Q: The target is a DUF2000 domain-containing protein from Spirochaetota.

Target sequence: MKIAIIINEVLPCGLVSNTAAVLGISLGKAFPDIVRESVYDSAGNEFVGITCLNIPILSATGEKLKEIAGKVQQDEEIFSIPFIEVAQRCRDYDSYKECLLKMPPEQVAYSGLALVGPDKKVSRYTGALPLVR

Starting nanobody, numbered sequentially along the chain: EVQLVESGGGLVQAGGSLRLSCVASGINISNHYMAWYRQPPGNERDWVATISAVGTRYADSVKGRFTVSRDNAKNTLYLQMNSLEPEDTATYYCWDLFRDIWGQGTLVTVSS

A model of the two together, with the target as the first chain:
């Protein structure tokens, strides 16, 4: 199993960080076993468990994000989580729902996309993409 | 050793029902992203249904007739198949994303 997060290259640093955080929360809910048990230091202080998986944060154009999102929707071995630009602009989740319902599919713009699947499949979609700087 | 073993296939008349089981050993499948696939005779493998921690999805051809579920206590994935049609004839496989493993398959034959 491999996870990758792809973020729109035009986003400023704060929105890159927000996009990665939001997608990480959805990933943890969808795949709760990627979050490991608590660990302890030599004094017995608890450090709450985190993921042991490497999650590369990759950069792509909005056009490339939309292309990948379309392809993975037809690939039942890939679980994908889209984070669309309108979600970052909306005041709350109900406003986001209303905006999205009115939006033609061709006008959907991606801030980011998380992919989960077999290693070879995820690498096929992501292998040419650079890391976010 | 990690294994998935399907069972419950057989011969059934059109309109009938079957329940397939996929028993996992060597792993705990609770909350795993898992799917049922089927391979009709002489054809490629087709997606049937998916279960994950957040929900279930179904191929259009089986919506309303098939139900995927999981029993964590028995470490078993199920596929309840109702209103079976001759086109449902196939070998059915279970798949686990975490380990990227497949079962051996169980044959379902639906006669008209």
């Amino acid at each position: 199993m491999k996870i990758a997060i792809i973020i729109n290259e035009v986003l400023p640093c704060g929105l890159v960080s927000n996009t990665a955080a939001v997608l990480g929360i959805s990933l943890g809910k969808a795949f709760p076993d990627i979050v490991r048990e608590s660990v302890y230091d030599s004094a017995g202080n608890e450090f709450v468990g985190i993921t042991c998986l490497n999650i590369p944060i990759l950069s792509a154009t909005g056009e490339k994000l939309k292309e990948i999102a379309g392809k993975v929707q037809q690939d039942e071995e890939i679980f994908s989580i889209p984070f669309i630009e309108v979600a970052q602009r909306c005041r709350d989740y109900d406003s986001y729902k209303e905006c999205l319902l009115k939006m033609p599919p061709e006008q959907v713009a991606y801030s980011g996309l998380a992919l989960v699947g077999p290693d070879k499949k995820v690498s096929r979609y992501t292998g040419a993409l650079p890391l976010v700087r | 050793e990690v294994q998935l073993v399907e069972s419950g296939g057989g011969l059934v008349q059109a309109g009938g029902s079957l329940r397939l089981s996929c028993v996992a050993s060597g792993i705990n499948i609770s909350n795993h992203y898992m799917a049922w696939y089927r391979q009709p005779p002489g054809n490629e493998r087709d997606w049937v249904a998916t279960i994950s921690a957040v929900g279930t999805r179904y191929a259009d051809s089986v919506k309303g007739r098939f139900t995927v579920s999981r029993d964590n206590a028995k470490n078993t994935l199920y596929l309840q198949m109702n209103s079976l049609e001759p086109e449902d004839t196939a070998t059915y496989y279970c798949w686990d994303l975490f380990r990227d493993i497949w079962g051996q398959g169980t044959l379902v034959t639906v006669s008209s």

A: All structures and binding changes here are computed predictions, not laboratory measurements.

Q: The first trial is S30P, in the binder's CDR1, where serine only grazes the target's D33. What does it do to predicted affinity?

A: Lowers it sharply, leaving no reliable binding pose. So faint a contact doesn't explain the loss, but proline restricts the backbone and may distort the loop. The starting design remains the template, the best so far, on which each trial builds.

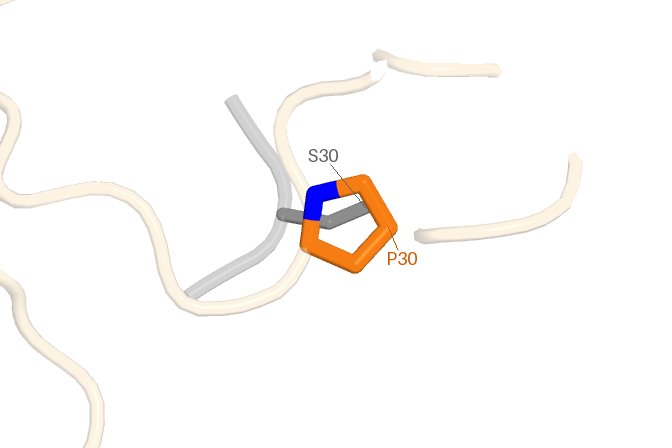
S30P, with no target residue near enough to draw; close-ups show old side chains in gray, new ones in orange and target residues in blue. Throughout, dashed lines are the polar contacts of just the one model drawn; the discussion ignores those that don't recur across predictions.

Q: In CDR2, A53 rests against the target's A30 and P32, and V54 against its K29, A30 and F79. Does A53P/V54L affect modelled binding?

A: It seems to: binding weakens greatly, and no convincing complex forms. A stiffer loop or a longer side chain could spoil a close fit, but the two effects can't be separated. Neither mutation is kept.

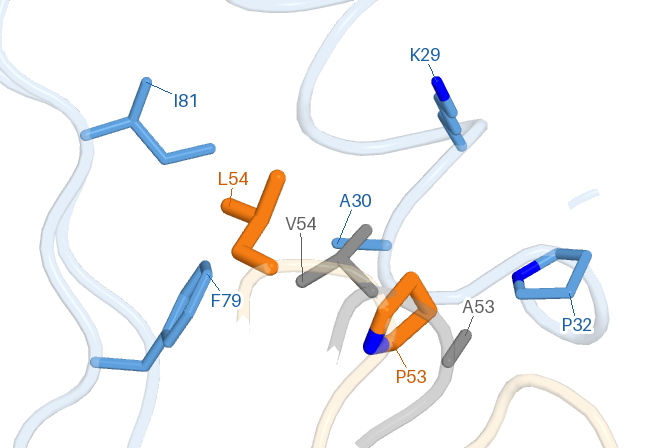
A53P/V54L beside the target's K29, A30, P32 and F79.

Q: F98, in CDR3, touches the target's M1 and D33. Which direction does predicted binding move with F98Y?

A: Upward. Tyrosine keeps both contacts and also reaches the target's F31. It preserves the flat ring while adding a hydroxyl, which may suit a spot where nonpolar side chains meet an aspartate. F98Y enters the template.

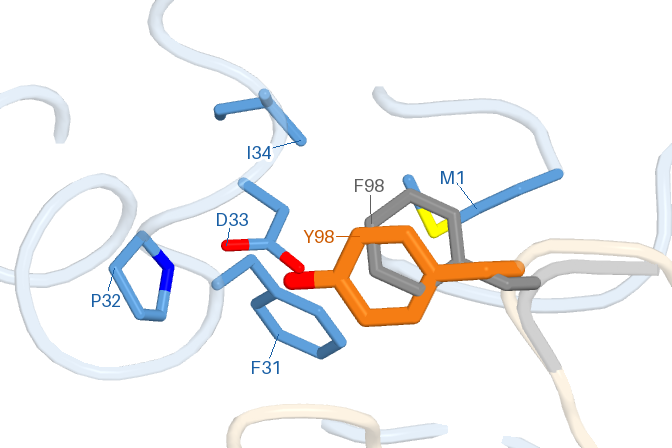
F98Y with the target's M1, F31 and D33.

Q: N31, in CDR1, lies against the target's P32. True or false: relative to the template, N31L is predicted to favor binding.

A: False; binding is expected to stay about the same. Leucine touches the same proline and gains no other partner, so its greater hydrophobicity apparently buys nothing. The template keeps N31.

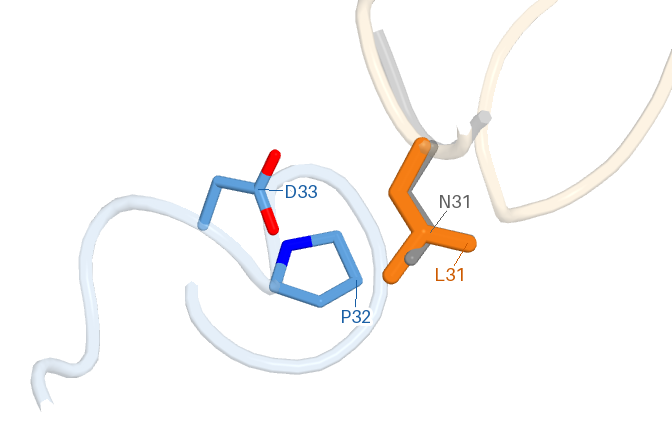
N31L near the target's P32 and D33.

Q: The binder's Y33, also in CDR1, nestles against the target's F31 and F79. Following Y33E, how does it compare with the template?

A: It is predicted to bind far worse, with no dependable pose. Glutamate removes an aromatic ring and puts a charge beside two phenylalanines, which probably can't compensate for the water it would have to shed. Y33 stays.

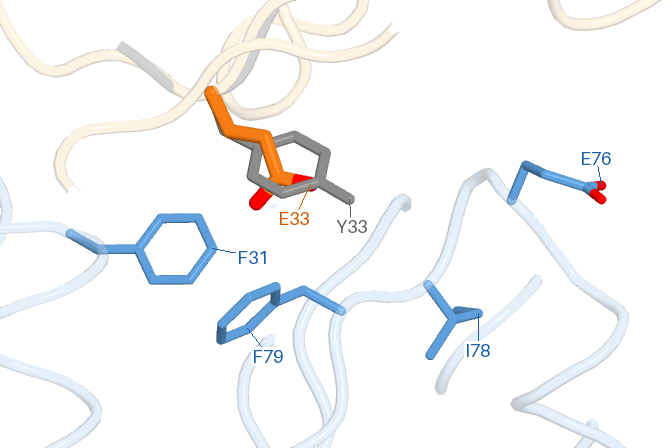
Y33E laid onto the template's pose, with the target's F31, E76 and F79.

Q: Y33W/A53G changes that same tyrosine along with the CDR2 alanine that meets the target's A30 and P32. Were the binder to carry both, how would it fare?

A: Likely much worse than the template; the prediction can't settle on a complex. Tryptophan may be too large beside the two phenylalanines, while glycine removes a contacting methyl group and loosens the loop. Either could be responsible, and both are dropped.

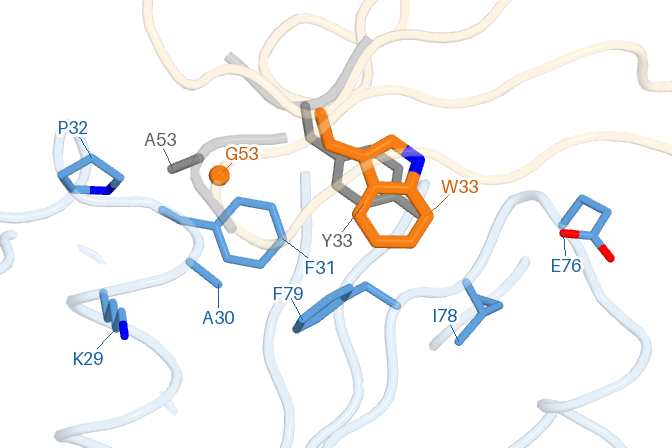
Y33W/A53G among the target's A30, F31, P32 and F79.

Q: The binder's V54 sits against the target's K29, A30 and F79. Tell me what V54D does to predicted affinity.

A: Reduces it drastically, and no trustworthy pose emerges. Aspartate might look like a partner for the lysine, but the alanine, the phenylalanine and the lysine's own stem offer a largely nonpolar surface that probably accepts a charge poorly. Valine is retained.

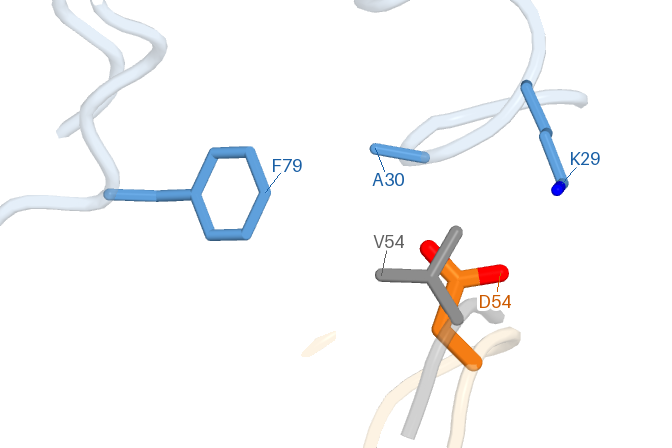
V54D facing the target's K29, A30 and F79.

Q: Does A53L, by itself, affect how the binder engages the target? The alanine touches the target's A30 and P32.

A: It seems to: modelled binding weakens. Leucine still reaches the target's P32 but loses A30, and the binder's neighboring V54 loses its contact with the target's K29. The extra bulk probably nudges CDR2 away from this helical stretch, so A53 stays.

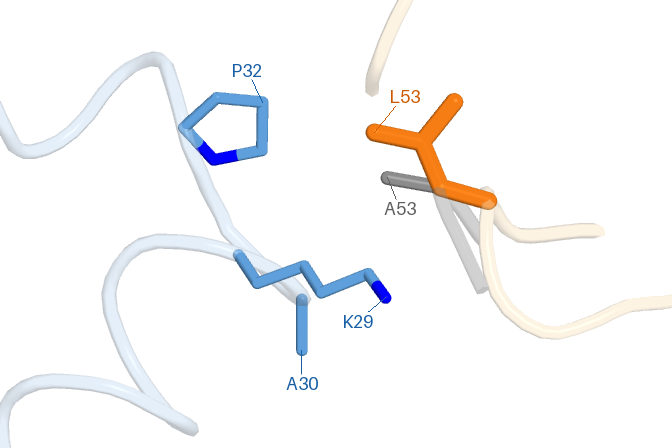
A53L next to the target's K29, A30 and P32.

Q: H32, in CDR1, hydrogen-bonds to the target's D33, while the binder's V54 covers the target's K29, A30 and F79. Which way does predicted binding move with H32L/V54L?

A: Steeply downward, with no credible pose. Leucine at 32 can't form the histidine's hydrogen bond, and leucine at 54 may crowd its site. V54L has now appeared in two damaging pairs, but never alone, so its share is uncertain. The template is unchanged.

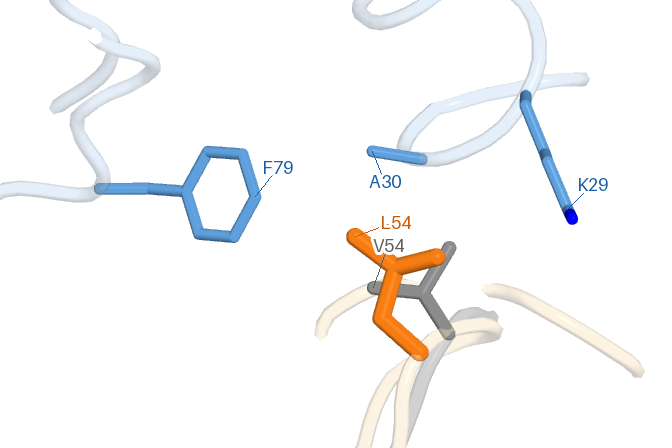
The V54L mutation of this pair, with the target's K29, A30 and F79.

Q: L97, in CDR3, contacts the target's M1, F31, G117 and P118. True or false: L97N would favor binding in the model.

A: False; it would strongly disfavor binding, and the binder can no longer be placed reliably. Asparagine is not far from leucine in size, but its polar amide is presumably a poor match for this hydrophobic patch. L97 stays.

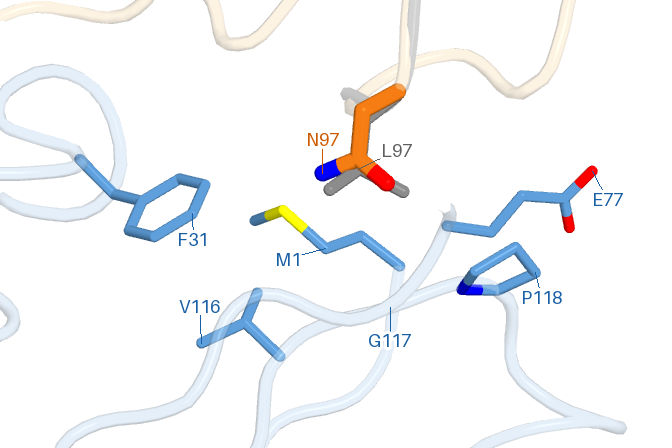
L97N overlaid on the template's pose, with the target's M1, F31, G117 and P118.

Q: Back to the binder's Y33 and its partners on the target, F31 and F79. Following Y33L, how does binding compare with the template's?

A: It is predicted to be much weaker, with no well-defined complex. Together with the glutamate result, this suggests that hydrophobicity alone isn't enough and that the site needs the reach and flat face of a ring. The mutation is discarded.

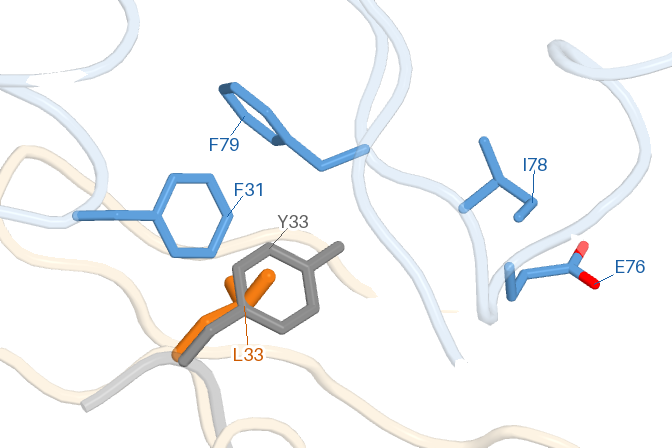
Y33L superimposed on the template's pose, near the target's F31 and F79.

Q: Were the binder to carry L97E, replacing the leucine that meets the target's M1, F31, G117 and P118, how would it fare?

A: Likely far worse than the template, again without a reliable pose. As with asparagine, the probable trouble is a water-loving group on a nonpolar patch, this time with a full charge. Leucine remains.

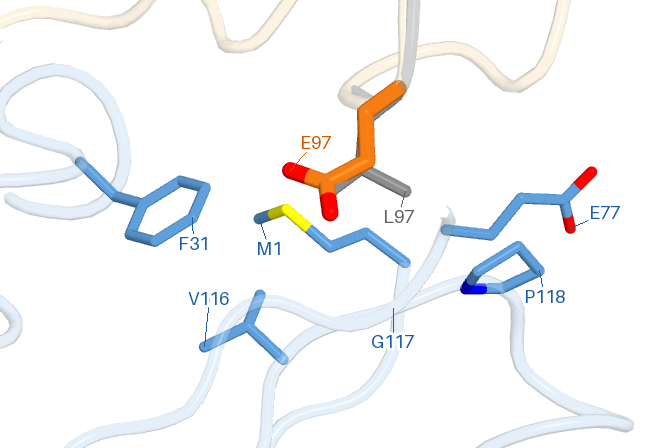
L97E set in the template's pose, among the target's M1, F31, G117 and P118.

Q: The binder's Y98 lies along the target's M1, F31 and D33. What does Y98K do to predicted affinity?

A: Lowers it severely, and the model finds no convincing arrangement. Lysine could in principle pair with the aspartate, but a flexible, charged chain probably can't replace a ring against the methionine and phenylalanine. Y98 is kept.

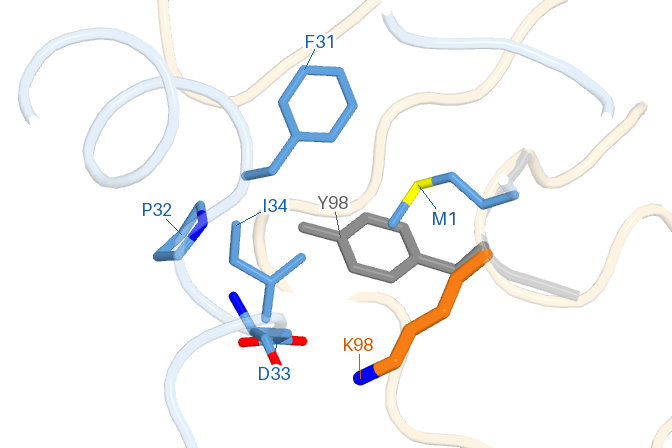
Y98K laid onto the template's pose, beside the target's M1, F31 and D33.

Q: Y33F/D100E changes the CDR1 tyrosine against the target's F31 and F79, and a CDR3 aspartate that just brushes the target's P118. Does it affect modelled binding?

A: It seems to: binding improves. The binder's F33 keeps both aromatic partners. Its longer E100 settles against the target's P118 and hydrogen-bonds to the backbone of the target's M1 and D119. The gain comes even though E100 sits near the like charge of D119 and the binder's H32 loses its hydrogen bond to the target's D33. The new backbone bonds are a plausible cause, but neither mutation appears alone, so the credit can't be divided. Both join the template.

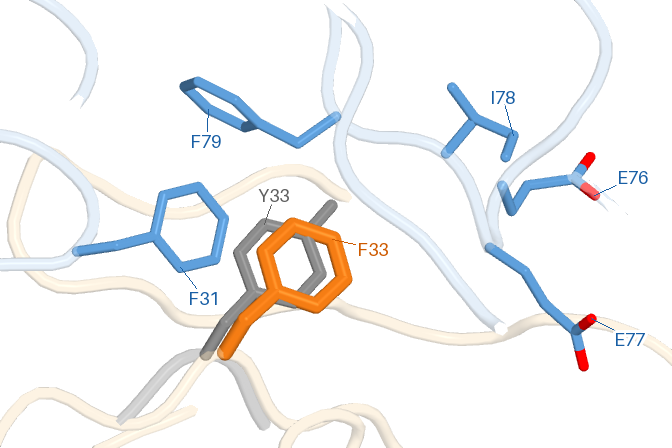
The Y33F mutation of this pair, with the target's F31 and F79.

Q: The binder's E100 now touches the target's P118 and bonds to the backbone of its M1 and D119, close to the negative D119 side chain. Which direction does predicted binding move with E100K?

A: Downward, by a lot, with no dependable pose. Reversing the charge should relieve repulsion, but lysine's side chain can't accept hydrogen bonds as a carboxylate does. An acidic group, whether the earlier aspartate or this glutamate, apparently suits the spot better. E100 stays.

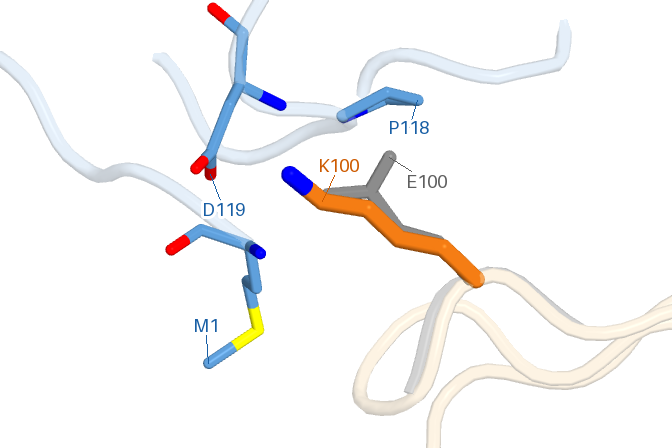
E100K overlaid on the template's pose, with the target's M1, P118 and D119.

Q: T50, in CDR2, makes only glancing contact with the target's E76, and the binder's L97 now touches the target's M1, G117 and P118. True or false: T50M/L97I is predicted to favor binding.

A: False; it would disfavor binding heavily, leaving the complex poorly defined. Isoleucine is hydrophobic but branches nearer the backbone than leucine, and methionine needs more room than threonine. Either might disturb the fit, and neither is carried forward.

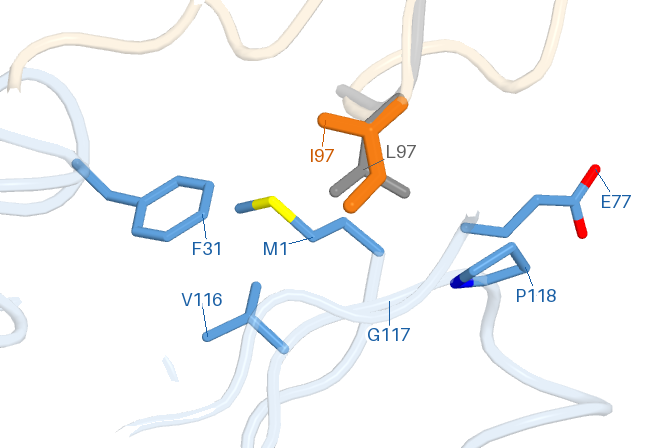
The L97I mutation of this pair on the template's pose, with the target's M1, G117 and P118.

Q: The binder's Y98 still contacts the target's M1, F31 and D33. Following Y98H, how does the binder compare with the template?

A: It is predicted to bind better. Histidine keeps the target's M1 and F31 but no longer touches D33. It retains a flat ring, which lysine lacks, and like tyrosine it is more polar than phenylalanine. The contacts don't explain why it beats tyrosine. Y98H goes into the template.

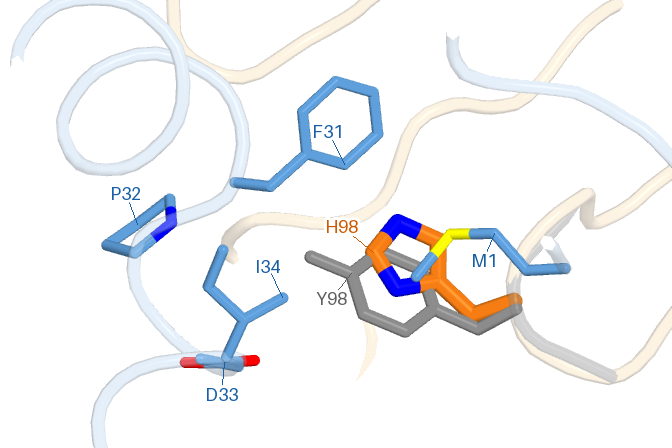
Y98H near the target's M1, F31 and D33.

Q: In this template, the binder's N31 touches the target's P32 and also hydrogen-bonds to its D33. Were it to carry N31P, how would it fare?

A: Likely worse than the template. Proline touches both target residues but can't donate the hydrogen bond. Since leucine is tolerated here in an earlier template without that bond, proline's constraint on the backbone may also matter. N31 is retained.

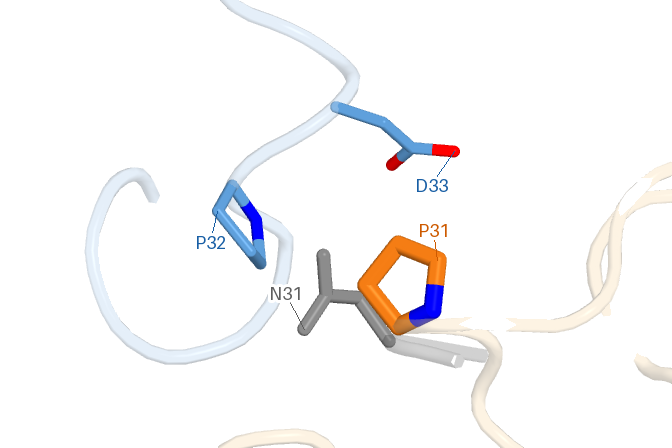
N31P alongside the target's P32 and D33.

Q: Which design comes out best overall?

A: The one carrying Y33F/F98H/D100E. It is predicted to bind far better than the starting nanobody, with a confidently modelled interface.

Final sequence: EVQLVESGGGLVQAGGSLRLSCVASGINISNHFMAWYRQPPGNERDWVATISAVGTRYADSVKGRFTVSRDNAKNTLYLQMNSLEPEDTATYYCWDLHREIWGQGTLVTVSS

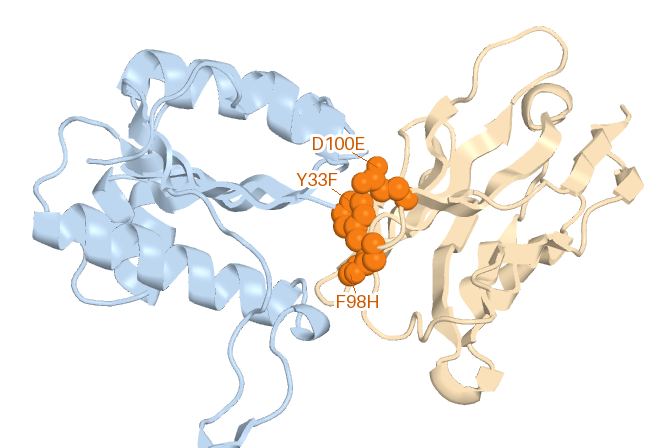
The final complex, with the target in pale blue, the binder in pale orange and side chains that differ from the start as orange spheres.

Q: What does this target want from a binder?

A: The predictions favor a closely fitted, mostly nonpolar interface around the target's F31. They favor a phenylalanine or tyrosine ring at binder position 33, against the target's F31 and F79, and leucine at 97, against its M1, F31 and V116 to P118. Position 98 does best with a somewhat polar ring, especially histidine. Position 100 suits an acid, with glutamate reaching the backbone of the target's M1 and D119.

In CDR2, they favor small A53 and nonpolar V54 against the target's helix around A30. The binder's W47 touches the target's E76, and its W95 the target's E77 and P118, though no trial tests either tryptophan.

They disfavor charged replacements at binder positions 33, 54, 97 and 98, leucine at 33 or 53, asparagine at 97, and proline at 30 or 31. They also disfavor giving up a ring or a hydrogen-bonding carboxylate for lysine simply because a target aspartate lies nearby.